The target is a DsbA family protein from Geminicoccus.

Target sequence: MRLGLPLDDLPPGSAQLGLAADFACAWCRLTWHRLKQVARARQIGLCWLPFQVDPTIPPRGVPYRPWLVQRHGGASAADASLQRIRAAGAAEGLRFDLTAIRLQPNTGAAHRLVAAASRSGKGRRAVDLLFDGFFEQGRDIGDLAVLDSIAREVGVPRHGGEIPTIPIAVSAVGAVPVILDKQGDALVGCQPLESIRVFAELALCHPGPGSAFMSPARALRSVAQEGANAQGVQAS

Starting binder: EDDDEIYEELREFFRRFIRYLFFDEDGELELNEDAEPITREEFERLFERFSDRISESFSEDLRELFERYFDAA

Co-folded model of the target and the binder:
């Protein structure tokens, strides 16, 4: 199985960008929103690189607010973070209804839905509906009945046989979103639109020699340790 | 004048940007203390080399990124 899940049906040889992301990550949704604009404008194929920020969440999920408070180190910090993403989304017409969210989900099955949708060329729509379902509608995207409903809305077989097994990246470093190209470069974090556009332009001019993306975990380590590689960049 | 060499130089310059320009989980600009600063002189020198070889919209995006870096520094 390829590391990235194609989200579009573009001609072979089209330039591609990967997004390492998790459906429970609000900044991933904003990055997805921005990346779609860039990719559409330049006919760049998008690939989904499944990532779980917290793979320890049980299948039934955990209460959202206590998890969020613990993650941010306090109620005030959690509230400030929610307000920042709500404001950033509103500035771009992207609604977050974070008070509707009851459970922090295990997102494994949601990523597998994207894999199933990708086989039918409907991966982009699946990603859209999973993000909107969670962040705008407060749906439990860890619940299989909810995921079956989303699959029907996407227009993919609810039971195309088996639920796909896919690799899902995890990282103790934990910095998603990450945009990746096929030349080994990465944009870490929720980057402004102009940053994404520059990255895309460079991908168009020199498509990578391979068809595989660097793993998200390796990309995150590589960016975090660039200081150590400064000597390795000097001319030989 | 090799286009591959010029684009590789531009990619290397952009790598310096993304190592220096870091956005945290909350979308706030965070400067990488370990990265060597990019001066306005370095940017303008590189930009002059590339300006005729890239689209106007691409050059505008590059300039916007540098101005964000410069304002943050």
């Amino acid at each position: 199985m390829r590391l990235g899940l194609p989200l579009d049906d573009l001609p072979p040889g089209s330039a591609q960008l990967g997004l390492a992301a998790d459906f429970a990550c609000a900044w991933c949704r904003l990055t997805w929103h921005r990346l779609k604009q860039v990719a559409r404008a330049r006919q760049i194929g998008l690939c989904w690189l499944p990532f779980q920020v917290d793979p320890t969440i049980p299948p039934r999920g955990v209460p959202y607010r206590p998890w969020l408070v613990q993650r941010h180190g306090g109620a005030s910090a959690a509230d400030a973070s929610l307000q920042r993403i709500r404001a950033a989304g509103a500035a771009e017409g992207l609604r977050f209804d974070l008070t509707a969210i009851r459970l922090q989900p295990n997102t494994g099955a949601a990523h597998r839905l994207v894999a199933a949708a990708s086989r039918s060329g409907k991966g982009r729509r699946a990603v859209d509906l999973l993000f909107d379902g969670f962040f705008e509608q407060g749906r439990d995207i860890g619940d299989l009945a909810v995921l079956d409903s989303i699959a029907r809305e996407v227009g993919v077989p609810r039971h195309g046989g088996e639920i796909p097994t896919i690799p899902i990246a995890v990282s103790a470093v934990g910095a998603v979103p990450v945009i990746l190209d096929k030349q080994g470069d990465a944009l870490v974090g929720c980057q402004p639109l102009e940053s994404i556009r520059v990255f895309a332009e460079l991908a168009l001019c020199h498509p990578g020699p391979g068809s595989a993306f660097m793993s998200p975990a390796r990309a995150l380590r590589s960016v975090a340790q660039e200081g150590a590689n400064a000597q390795g960049v000097q001319a030989s | 004048e090799d286009d591959d060499e010029i684009y590789e130089e531009l990619r290397e310059f952009f790598r310096r940007f993304i190592r220096y320009l870091f956005f945290d989980e909350d979308g706030e600009l965070e400067l990488n203390e370990d990265a060597e600063p990019i001066t306005r002189e370095e940017f303008e020198r590189l930009f002059e080399r590339f300006s005729d070889r890239i689209s106007e919209s691409f050059s505008e995006d590059l300039r916007e990124l540098f101005e964000r870096y410069f304002d943050a520094a």

All structures and binding effects described here are computed; none is measured.

The first trial, F23I/D26N, is computed to bind more weakly than the starting binder, which remains the parent sequence. Binder F23 sits on a strand against target Q191 and P192, while loop residue D26 hydrogen-bonds to target S81 and forms a salt bridge with R84. The changes remove a ring and a charge, but the variant has no reliable placement, so its new contacts are unknown.

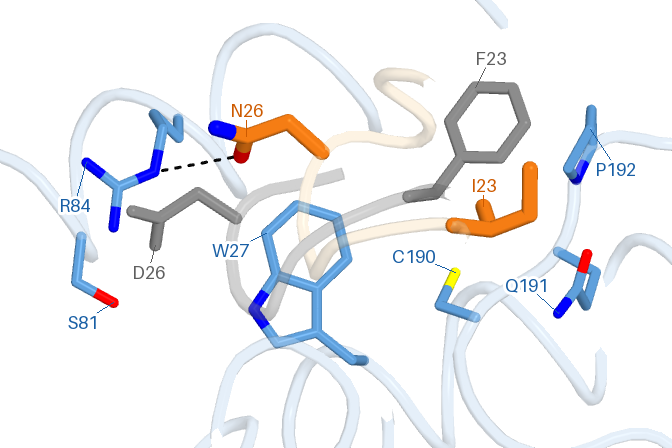
F23I/D26N near target S81, R84, Q191 and P192, with old side chains gray, new ones orange and target residues blue. These views use one predicted model apiece and draw its polar contacts as dashes; the text follows the consensus of the predictions, so the two can differ.

In models of the complex, the L21F/F23W/L65Y variant binds less favorably than the parent sequence. Binder L21 only grazes target Q191, whereas L65, on helix 3, rests on target E194, S195 and V198. All the replacements are bulkier, so crowding is possible, though no clear binding mode emerges to show it.

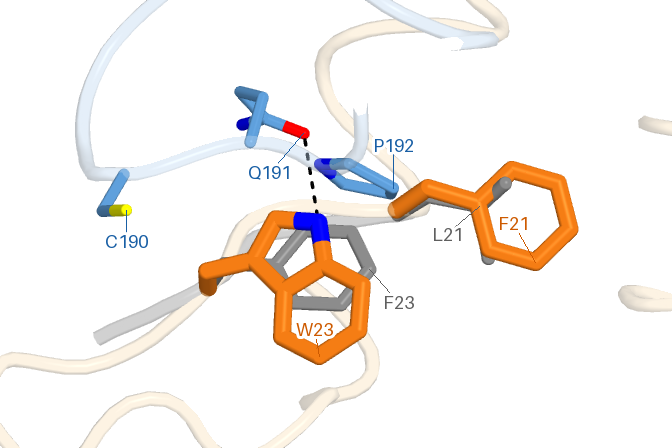
F23W and L21F beside target C190, Q191 and P192.

The L10S/G27N/E64K variant is predicted to lose affinity. Binder L10 covers target L202, G27 brushes target W27, and E64 lies near the like-charged target E194. Serine offers less nonpolar surface than leucine, a plausible cost, but the complex is too uncertain to separate the changes.

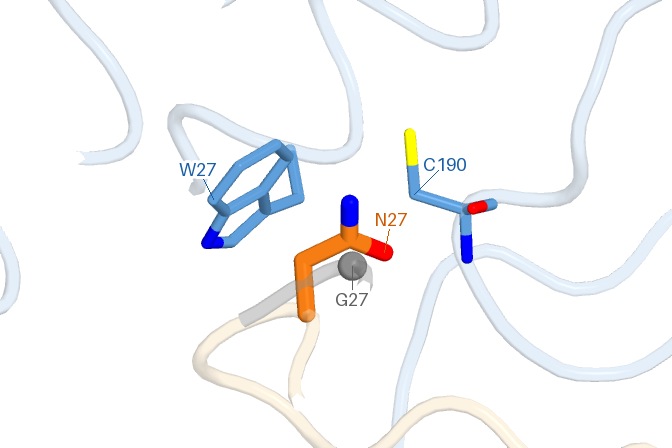
G27N with target W27 and C190.

The expected effect of D4Y/R15D on affinity is detrimental. On binder helix 1, D4 hardly reaches target H206, but R15 forms a salt bridge with target D185. Aspartate would turn that attraction into repulsion, a likely explanation, although the variant's position is unresolved.

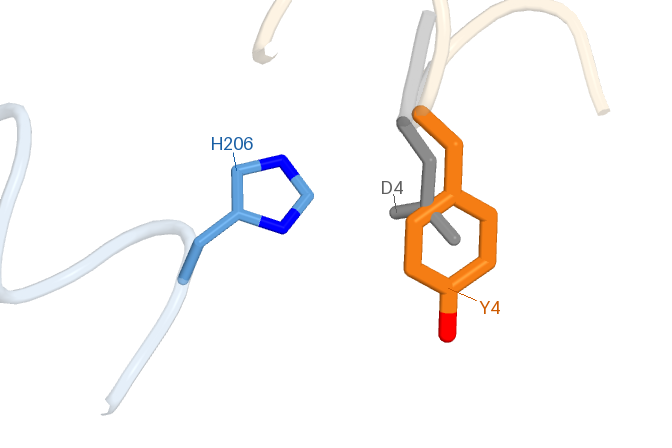
D4Y near target H206, with the variant laid onto the parent's pose.

With F58Y/D61N, the binder appears in the model to bind less tightly. On helix 3, binder F58 lies against target V198, E201 and L202, and D61 pairs with target R197. Adding a hydroxyl to a largely nonpolar contact or neutralizing a salt bridge could each hurt; no dependable structure distinguishes them.

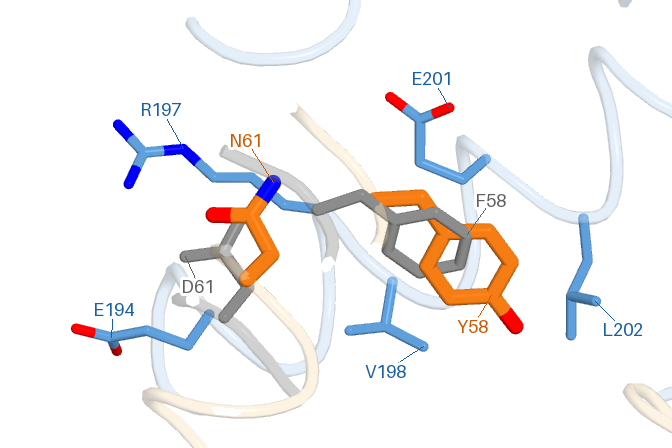
F58Y/D61N among target E194, R197, V198, E201 and L202.

If the binder undergoes R11Q/R68F, the complex is predicted to form less readily. Binder R11 makes salt bridges with target D181 and D185, and hydrogen bonds to Q183 and the L202 backbone. Binder R68 touches target P192 and pairs with E194. The new contacts are unclear, but neither replacement can supply a positive charge to these acidic patches.

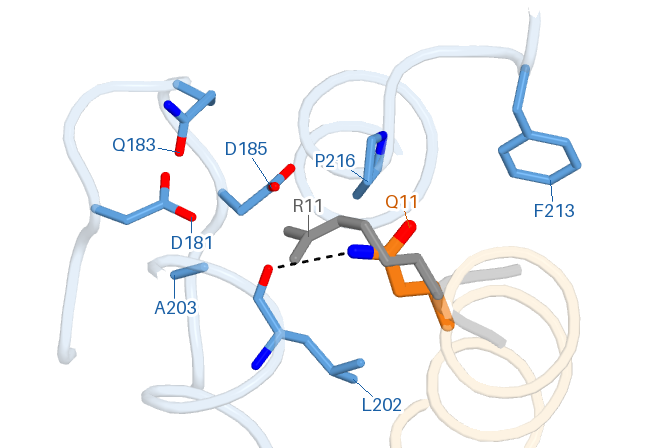
R11Q near target D181, Q183, D185 and L202.

Weaker binding is computed for F22H/D26E. Binder F22, on the first strand, lies against target V188, which probably suits the more polar histidine less well. Glutamate keeps the charge that faces target R84 but lengthens its reach. Without a settled placement, neither change can be singled out.

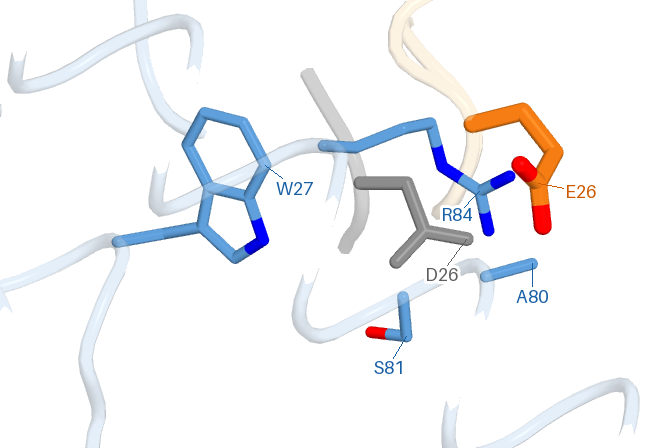
D26E near target W27, S81 and R84, overlaid on the parent's pose.

The modelled F23I/D26N/F70L variant binds about as favorably as the parent sequence and is not kept. The binder shifts: I23 meets target C190, Q191 and P192, while N26 only skims target W27 and R84. Neither residue at binder position 70 touches the target steadily, so the contacts do not explain why F70L offsets the loss seen in the first trial.

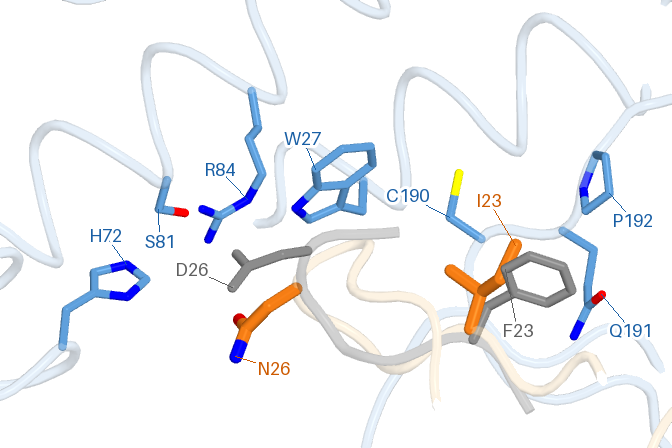
F23I/D26N near target W27, R84, C190, Q191 and P192.

The R19E/D26N/F58L variant is predicted to gain affinity and becomes the parent sequence. Binder position 19 has no steady contact before or after. In a shifted complex, binder N26 leans on target W27 and R84, and L58 keeps target V198 and E201 but leaves L202. Binder R11 loses its salt bridge to target D181, and R68 leaves target P192. These losses make the gain hard to explain, but the salt bridge at binder position 26 seems dispensable.

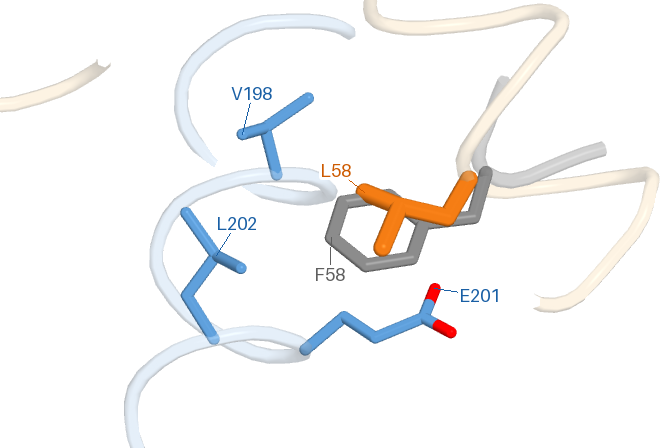
F58L against target V198, E201 and L202.

For F23V/L65F, the expected effect on affinity is detrimental. Valine shrinks the binder side chain facing target Q191 and P192, and phenylalanine enlarges the one on target E194 and S195. No trustworthy arrangement results. Both aromatic replacements of binder L65 accompany predicted losses, hinting at limited room, though neither is tested alone.

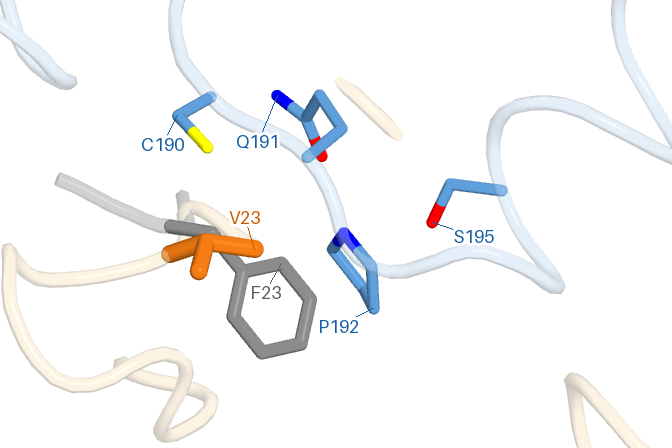
F23V near target C190, Q191, P192 and S195.

With G27N/E64K, the modelled binder appears to hold the target more tightly, and both changes are carried forward. The binder moves again, and N27 rests on target W27, where glycine only grazed target C190. Binder K64 replaces a like charge beside target E194 with a complementary one, although it now nears the positive R197. Binder R11 regains target D181. The same pair fared worse alongside L10S, which casts suspicion on that serine, though the parent also differed.

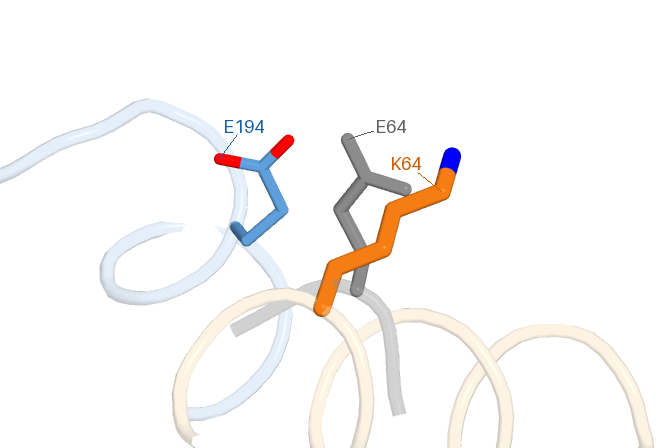
E64K beside target E194.

If the binder undergoes F23I/T39M, the complex is expected to form more readily, and this variant becomes the parent sequence. Position 39, on binder helix 2, stays out of steady contact. As the binder resettles, I23 meets target V233 and Q234, where F23 touched P192. Binder L29, L65 and R68 gain target Q191, V198 and P192, respectively. Binder L10 loosens from target L202, and the salt bridges from binder R11 to target D181 and binder E28 to target R84 disappear. The benefit may come from this overall repacking, since F23I brought no gain in earlier combinations.

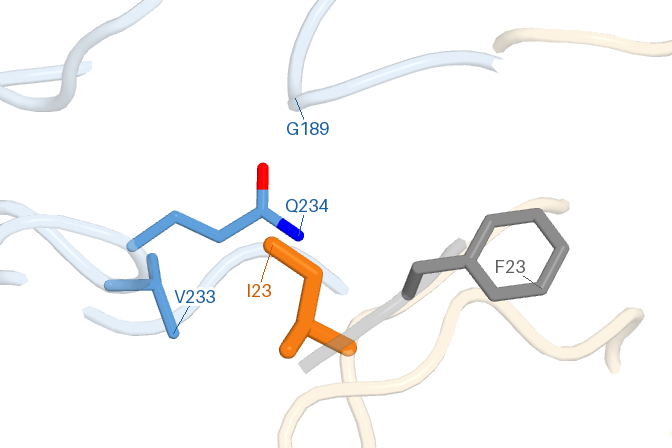
F23I near target G189, V233 and Q234, with the old binder laid onto the new pose.

Much weaker binding is computed for N26Y/L65K. Binder N26 nestles against target R84 with a backbone hydrogen bond, and L65 covers target E194, S195 and V198. Tyrosine may crowd the loop, and lysine would bring charge toward the nonpolar V198, but the variant cannot be placed with any certainty.

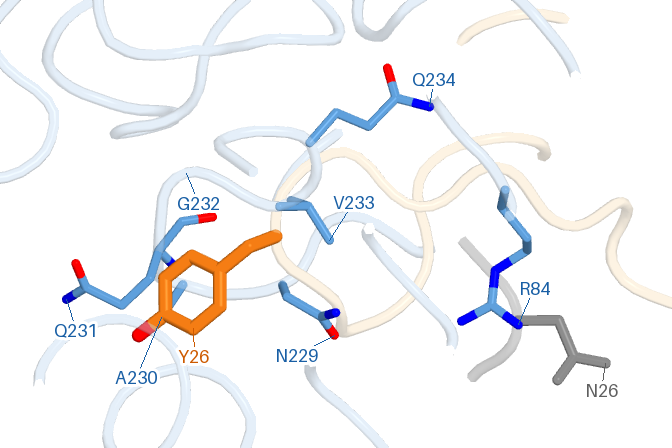
N26Y near target R84, V233 and Q234, overlaid on the parent's pose.

In models, the Y7M/L10V/A73L variant binds far less favorably than the parent sequence. Binder Y7 touches target C205, L10 just reaches target L202, and the terminal A73 has no steady partner. Valine is shorter than leucine and less suited to helices, so it might unsettle helix 1; no firm structure confirms this.

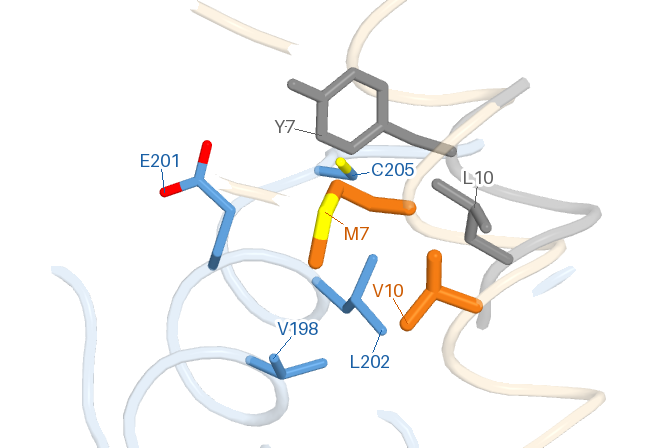
Y7M/L10V near target E201, L202 and C205, overlaid on the parent's pose.

The F14Y/L58F variant is predicted to roughly keep the affinity of the parent sequence and is set aside. Binder F14 sits among target L187, S195, V198, F199 and L202. Tyrosine hydrogen-bonds to the S195 backbone but gives up L187, while binder F58 recovers target L202. Elsewhere, binder Y7 gains a hydrogen bond to target E201, and I23 leaves target V233 and Q234. Gains and losses may simply cancel.

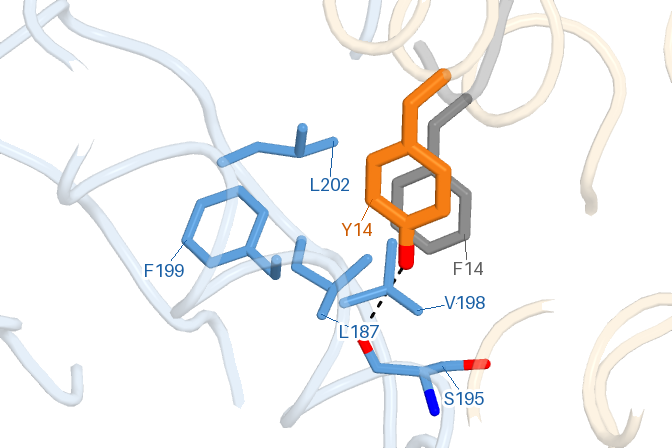
F14Y among target L187, S195, V198, F199 and L202.

The expected effect of I6V/Y7M/D52G on affinity is beneficial, and all are kept. Binder positions 6 and 52 make no steady contact in either form, and the flexible, nonpolar M7 takes over tyrosine's contact with target C205. Binder L10 returns to target L202, while L65 leaves target V198. This exchange does not clearly explain the gain, but it suggests that L10V or A73L, more than Y7M itself, caused the earlier large loss.

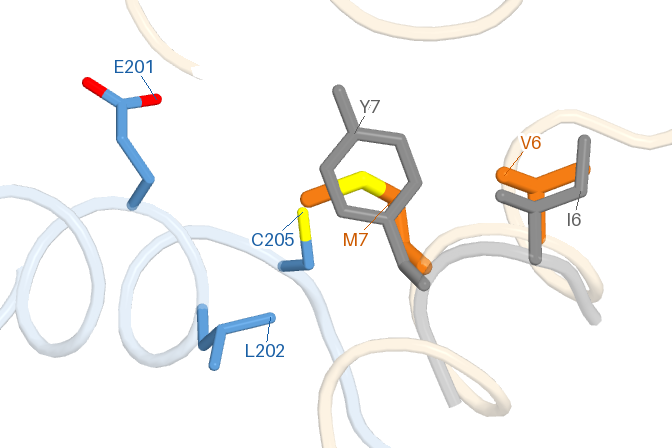
Y7M and I6V near target E201, L202 and C205.

This last variant is the best overall, predicted to bind far better than the start, with a confidently modelled interface. It carries I6V/Y7M/R19E/F23I/D26N/G27N/T39M/D52G/F58L/E64K.

Final binder: EDDDEVMEELREFFRRFIEYLFIDENNELELNEDAEPIMREEFERLFERFSGRISESLSEDLRKLFERYFDAA

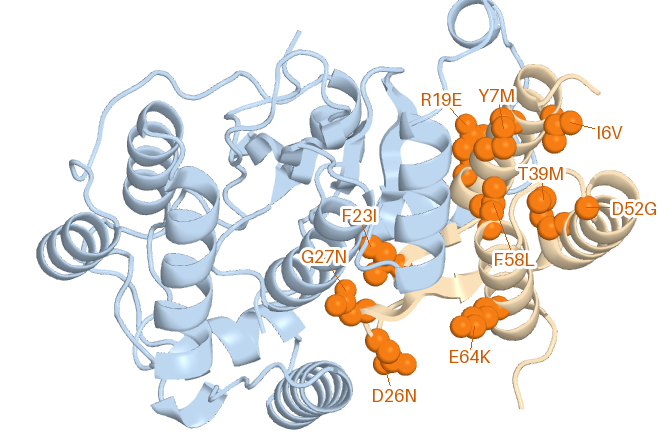
The final complex, with the target pale blue, the binder pale orange and side chains that differ from the start as orange spheres.

The predictions favor a binder that covers the target's nonpolar surface at L187, V198, F199 and L202. Binder F14 is central, supported by aliphatic L10, I18, L58, L62 and L65, with M7 on target C205. Around this core, they favor binder R15 opposite target D185, D61 opposite R197, K64 beside E194, R68 on P192, and R11 bonded to the L202 backbone. At the strands and loop, they favor binder I23 on target V233 and neutral asparagines at 26 and 27 against target R84 and W27.

They argue against shortening binder L10, placing aromatic or charged residues at 65, putting tyrosine at 26, and removing or reversing the charges at 11, 15, 61 and 68. Because every trial combines changes, these preferences are inferences about combinations, and any single residue's contribution remains uncertain.